The binder covers a mostly helical surface on an ArsR family transcriptional regulator from Rhodococcus, where a patch of leucines is bordered by arginines and glutamates.

Target sequence: MHGFEVLADPVRRRILELLAGGAQTAGEIVAVIGREFSISQPAVSQHLKILRDQRFTVVHKDGTRRYYELDPAVLVELEGWLAGLHPPVLAALEALETEIARGKRERRSRDVVPPTIRRPDERRRSS

Starting minibinder, 65 residues: MKITKEDRKEMYQLIKDYREGKKLKYSKEEALKIAQEIAKEFAKEDEDLVFWLQILILVYKLKNS

Predicted complex (target, then binder):
Amino acid sequence: MHGFEVLADPVRRRILELLAGGAQTAGEIVAVIGREFSISQPAVSQHLKILRDQRFTVVHKDGTRRYYELDPAVLVELEGWLAGLHPPVLAALEALETEIARGKRERRSRDVVPPTIRRPDERRRSS
Amino acid sequence: MKITKEDRKEMYQLIKDYREGKKLKYSKEEALKIAQEIAKEFAKEDEDLVFWLQILILVYKLKNS
Repeated sequence: MHGFEVLADPVRRRILELLAGGAQTAGEIVAVIGREFSISQPAVSQHLKILRDQRFTVVHKDGTRRYYELDPAVLVELEGWLAGLHPPVLAALEALETEIARGKRERRSRDVVPPTIRRPDERRRSS
Repeated sequence: MKITKEDRKEMYQLIKDYREGKKLKYSKEEALKIAQEIAKEFAKEDEDLVFWLQILILVYKLKNS
């Protein structure tokens, strides 16, 4: 399963967001997520298994309790991927996401190709 | 609750400033609270996955810095 396929699920995204704020027990995650999405404990547990198997989370023992937390290694990899994108590729990804959002609201009325956030062209500089 | 276009621009600037080591407009605690609120809302939506991922990473770093 590709890392972005793992992140395509809103339940898994919410679990990761919860864990970004601190380590949680499985019971705590089930209580919050099960309530928010109206899903069963086994369903939440299956999401936790997927996240662990894909190395998005780790489980640590602290005394008799087991805590889930984000695995920083996967976040470093994803951050590196985002930071290492060339401006044209990043702009294309952002444009695609914008077109998806626009498609949900209304049809395109004008054809404007947005540039990157910064000018990639070095036509002129004064000093 | 709807996140406005202005809120998105402000959050992109916050992420950029943090990644570049610049002084943040907000205190660490304020930035964390804002980022968590936005991350929670975007986690439920099927759009702007790249934006959500950047916010998630910001939340993690602010919490663990």

The binder's third helix lays W52, L53, L56 and Y60 across the leucine patch, while the end of its second helix and the following loop meet target R13 and R14. All structures and changes in binding described here are computed predictions, not measurements. Each design mutates the parent, meaning the best binder so far.

What is the effect of E47→Y, at a loop position with no steady target contact? Predicted binding suffers. The variant cannot be placed confidently on the target, and the contacts do not explain why.

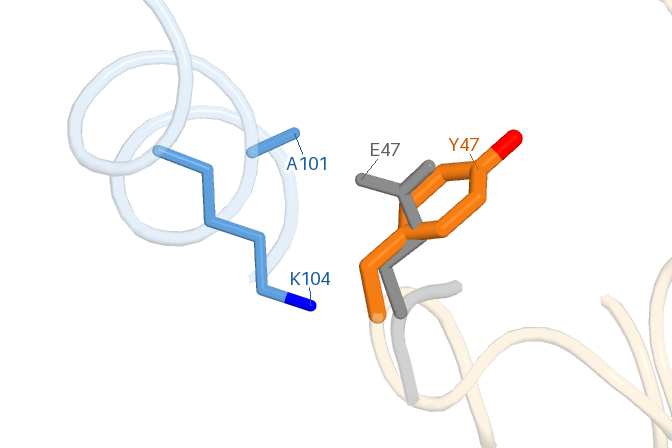
E47→Y laid onto the parent's pose, with the old side chain gray, the new one orange, and target A101 and K104 blue. These views use one predicted model apiece and draw its polar contacts as dashes; only those that persist from model to model count as bonds in the text.

Do I3→V and Q54→H favour binding, given that loop residue I3 has no lasting contact and Q54, in the third helix, only grazes target L82? They are predicted to disfavour it. No reliable arrangement emerges, and the two effects cannot be separated.

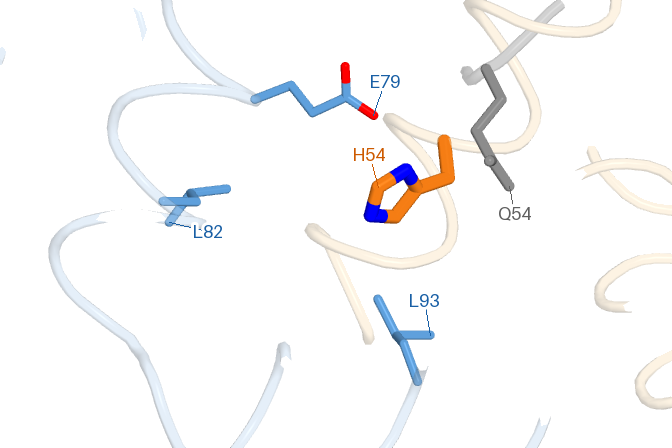
Q54→H with target E79, L82 and L93.

In the binder, loop residue D46 forms a salt bridge with target R13, and L56 rests against target L16 and E17. Which way would binding move with D46→N and L56→M? Downward, the prediction says, and the placement becomes uncertain. Either the lost charge or methionine's more flexible chain could be responsible.

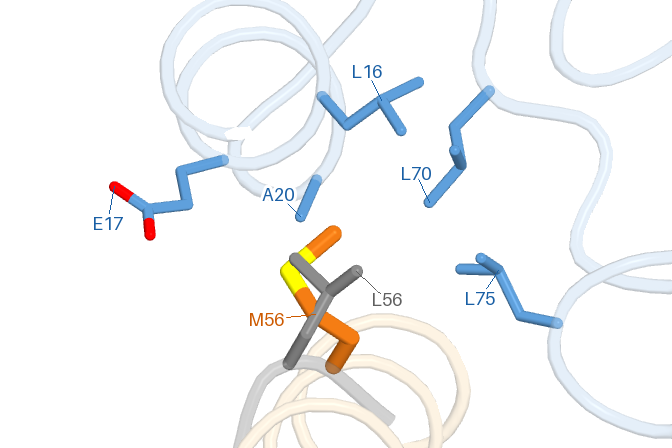
L56→M with target L16, E17, A20, L70 and L75.

F42, in the binder's second helix, brushes target R13, while K63, in the third, lies against target G21. Would F42→L and K63→R make the complex more or less stable? More stable, as modelled, so this design becomes the parent. The binder shifts: L42 has no steady contact, and R63 touches target G21 and G22, hydrogen-bonding to the G21 backbone. That bond may help, but neither mutation is tested alone here.

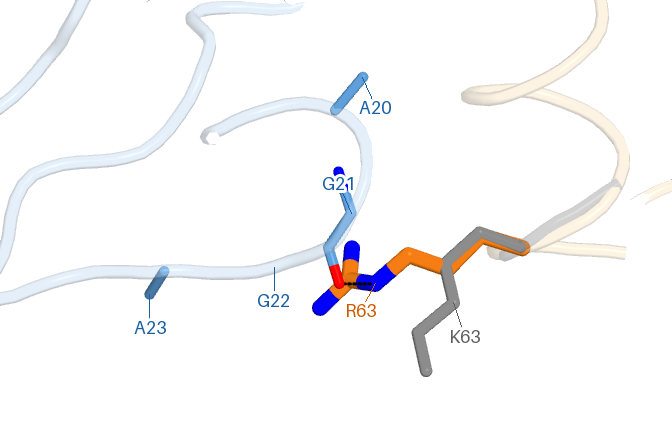
K63→R near target G21 and G22, with the old binder laid onto the new pose.

Binder D46 still pairs with target R13, and binder Q54 skims target L82, L90 and E94. Does a variant with D46→N and Q54→H bind more tightly? No, predicted binding is weaker. In a shifted pose, N46 hydrogen-bonds to target R13 and H54 to target E79, while binder Y12 and V50 gain packing against target V89 and L82, respectively. New contacts evidently need not mean a better interface.

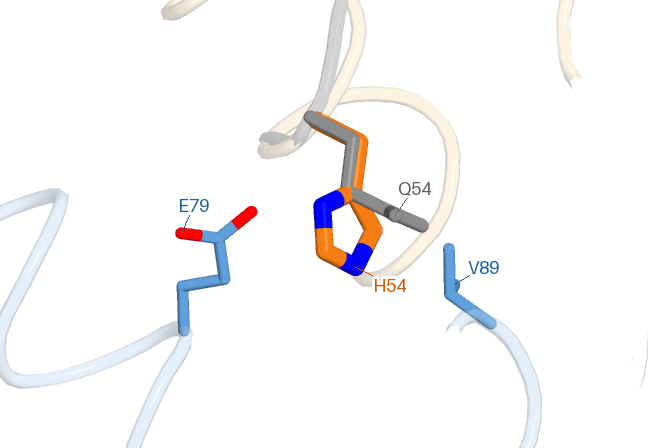
Q54→H near target E79 and V89, with the old binder laid onto the new pose.

Y12, in the binder's first helix, leans on target E94 and hydrogen-bonds to target E97; V50, in the third, lightly touches target L82 and L90. What do Y12→K and V50→H do? Computed binding suffers greatly, and no dependable pose remains. Losing the tyrosine's contacts or bringing a polar ring near the leucines might explain this.

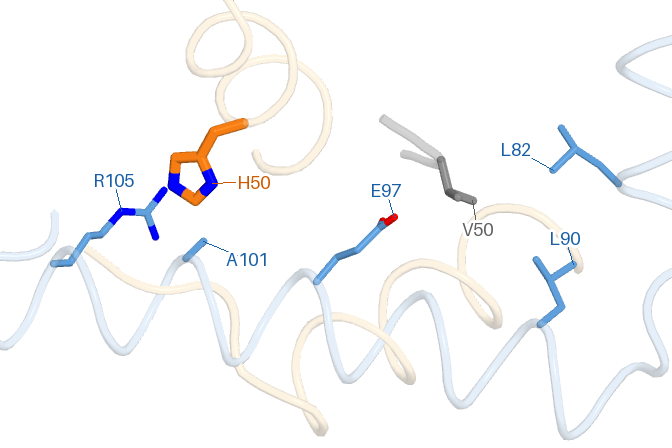
V50→H laid onto the parent's pose, near target L82, L90 and E97.

Binder R8, in the first helix, just reaches target E97, and binder A43, in the second, nestles against target R13 and R14. Do R8→L and A43→W favour binding? They strongly disfavour it in the prediction. The binder's position is unresolved; tryptophan may be too bulky for the alanine's space, though R8→L could contribute.

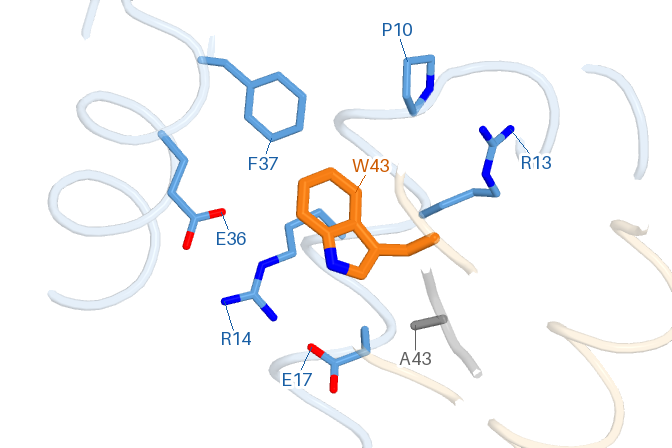
A43→W with target P10, R13, R14 and E17.

A39, in the binder's second helix, touches target E17, and K61, in the third, forms a salt bridge with target E79. Where would A39→W and K61→R take binding? Sharply downward, by prediction, with no trustworthy placement. Arginine keeps the charge, so crowding by tryptophan is a plausible but unproven cause.

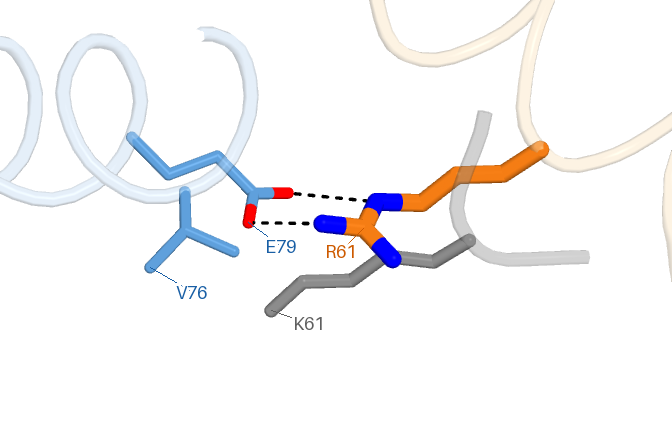
K61→R with target V76 and E79.

Would A43→G alone, removing the methyl group beside target R13 and R14, make the complex more or less stable? Far less stable, as modelled. The binder finds no convincing position, perhaps because glycine gives up packing and loosens the helix end.

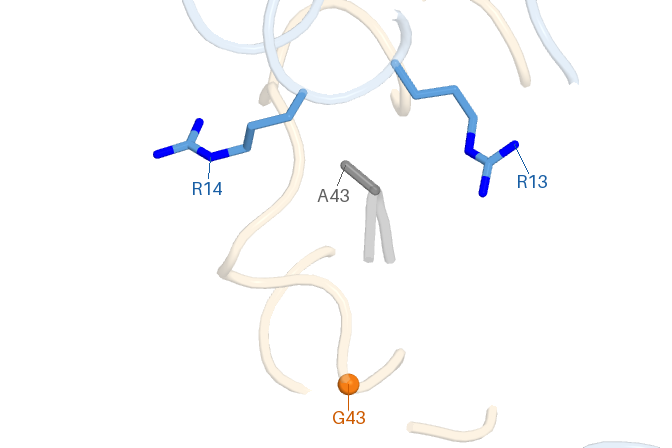
A43→G laid onto the parent's pose, beside target R13 and R14.

Binder R8 grazes target E97, while binder L53 sits against target L78 and L82. Do R8→V and L53→R give tighter binding? No, it is predicted to be much weaker, and the pose is uncertain. Burying a charge among leucines is probably costly, although that mutation is not isolated.

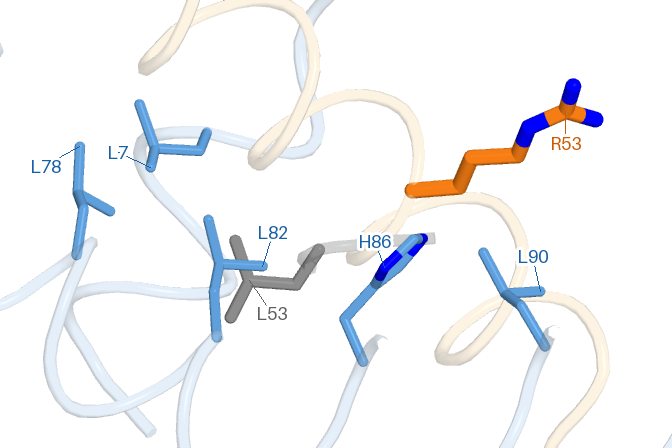
L53→R with target L7, L78 and L82.

How do M1→L and T4→L affect binding, when neither of these N-terminal residues steadily touches the target? Predicted binding suffers badly. The complex cannot be modelled with confidence, and the parent's contacts offer no reason.

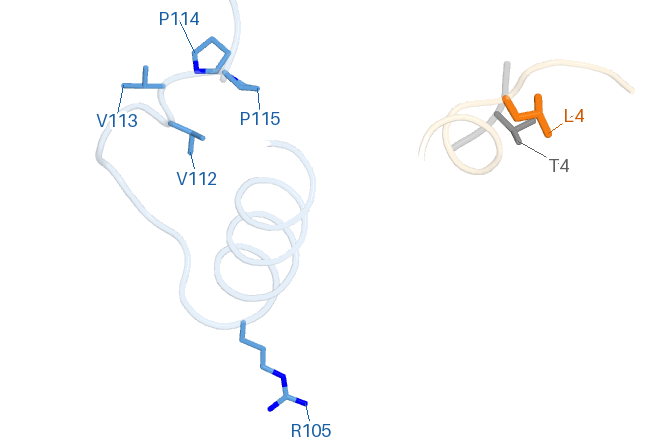
T4→L with target R105 and V112 to P115.

Does Q54→H by itself, replacing a glutamine that skims target L82, L90 and E94, favour binding? It is computed to disfavour it heavily, leaving no reliable pose. Such light contacts do not explain the drop, but all three designs with this histidine fall behind their parents.

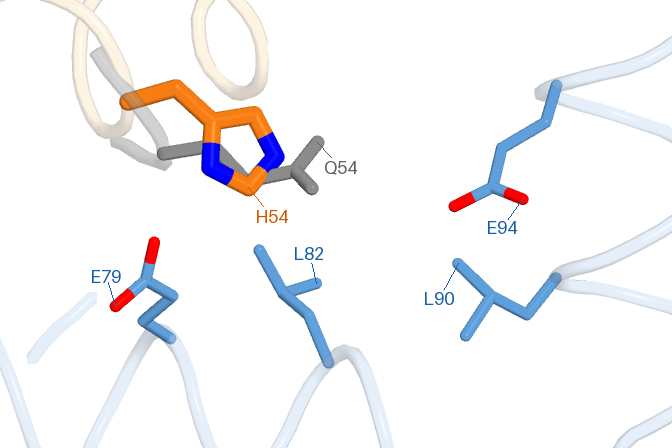
Q54→H with target E79, L82, L90 and E94.

Binder Y12 touches target E94 and hydrogen-bonds to target E97, whereas K33, in the binder's second helix, has no regular partner. Which way would Y12→F and K33→Q move binding? Steeply downward, the prediction suggests, with the placement in doubt. Loss of the tyrosine hydroxyl may matter, as it might in Y12→K, but both designs carry a second mutation.

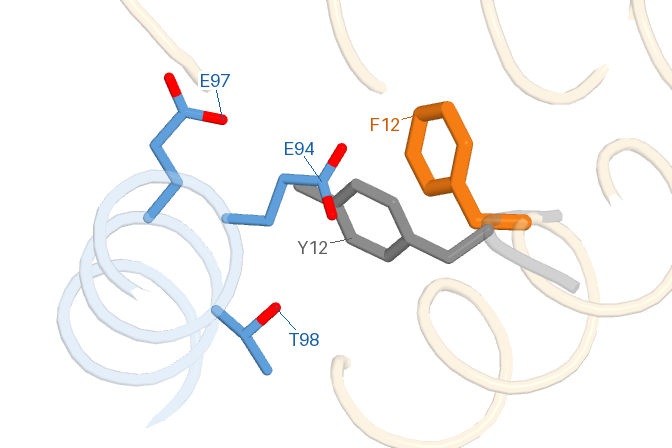
Y12→F laid onto the parent's pose, near target E94, E97 and T98.

Binder A43 rests against target R13 and R14, and E45, in the following loop, has a backbone hydrogen bond with that same R13. Would A43→G and E45→S together make the complex more or less stable? Far more stable, as modelled, and this design becomes the parent. The binder shifts so that G43 and S45 both make backbone hydrogen bonds with target R13, and its V50 meets target H86. Since A43→G alone fares much worse, the glycine's effect depends on its neighbour. A small, uncharged serine may let the flexible turn settle around the arginine, though E45→S is never tested alone.

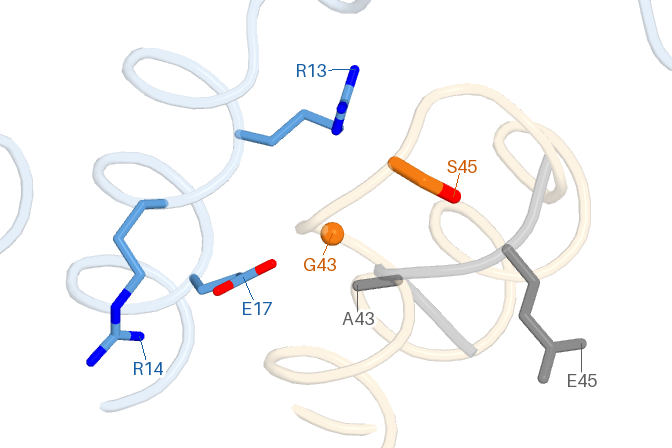
A43→G and E45→S with target R13, R14 and E17.

Does S45→V, at the serine whose backbone hydrogen bond holds target R13, give tighter binding? No, expected binding is much weaker. The binder adopts a different pose in which V45 has no steady contact. Valine branches close to the backbone, unlike serine or glutamate, and may distort the turn.

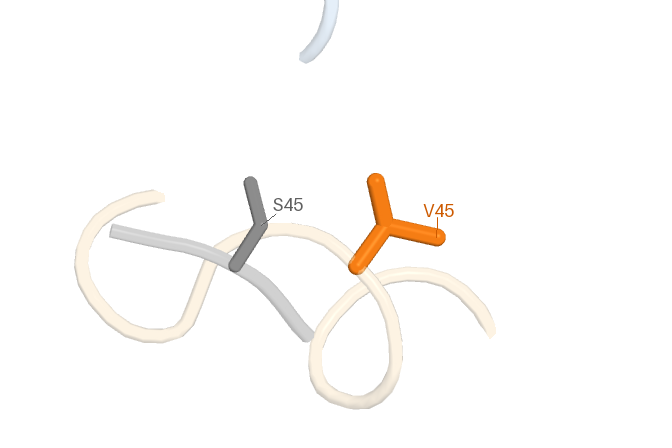
S45→V, with the old binder laid onto the new pose and no target residue close enough to draw.

Binder R63 now lies against target G21 without its earlier hydrogen bond. What is the effect of R63→K? Predicted binding improves, and the mutation is kept. K63 still touches target G21, and as the pose shifts, binder Q54 gains packing against target E79 while binder D46 loses its salt bridge to target R13. The gain may come from this repositioning; arginine appears unnecessary in this background.

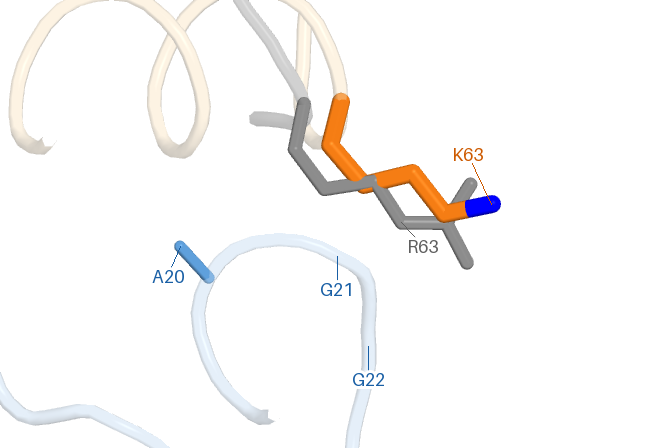
R63→K with target A20, G21 and G22.

The best design overall carries F42→L, A43→G and E45→S, and is predicted to bind far better than the start, with a confidently modelled interface.

Final sequence: MKITKEDRKEMYQLIKDYREGKKLKYSKEEALKIAQEIAKELGKSDEDLVFWLQILILVYKLKNS

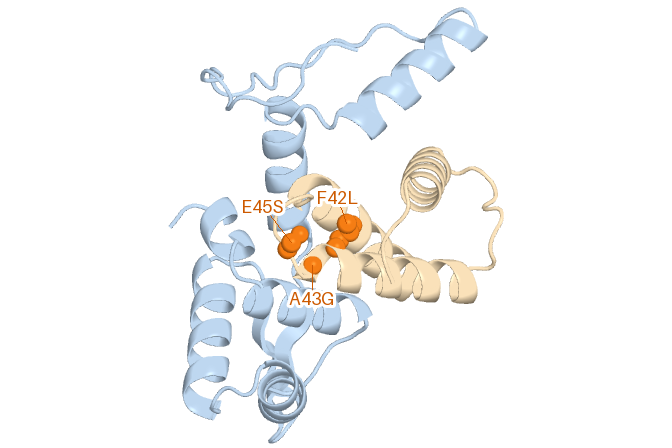
The whole final complex, with the target pale blue, the binder pale orange, and side chains that differ from the start as orange spheres.

Against this target, the predictions favour a binder helix with a broad hydrophobic face. Aliphatic L49, V50, L53, L56, I57 and V59, with aromatic W52 and Y60, cover the patch around target L7, L16, A20, L70, L75, L78 and L82. Polar groups suit the rim: binder W52 hydrogen-bonds to target E17, binder Q54 and positively charged R19 engage target E79, and binder K63 lies against target G21. Beside target R13, the favoured turn pairs glycine at binder position 43 with serine at 45, both making backbone hydrogen bonds.

The predictions argue against valine at binder position 45, tyrosine at 47, histidine at 54, and glycine at 43 while 45 remains glutamate. Less certainly, because the mutations come in pairs, they also discourage bulky rings at 39 or 43 and polar or charged side chains at 50 or 53.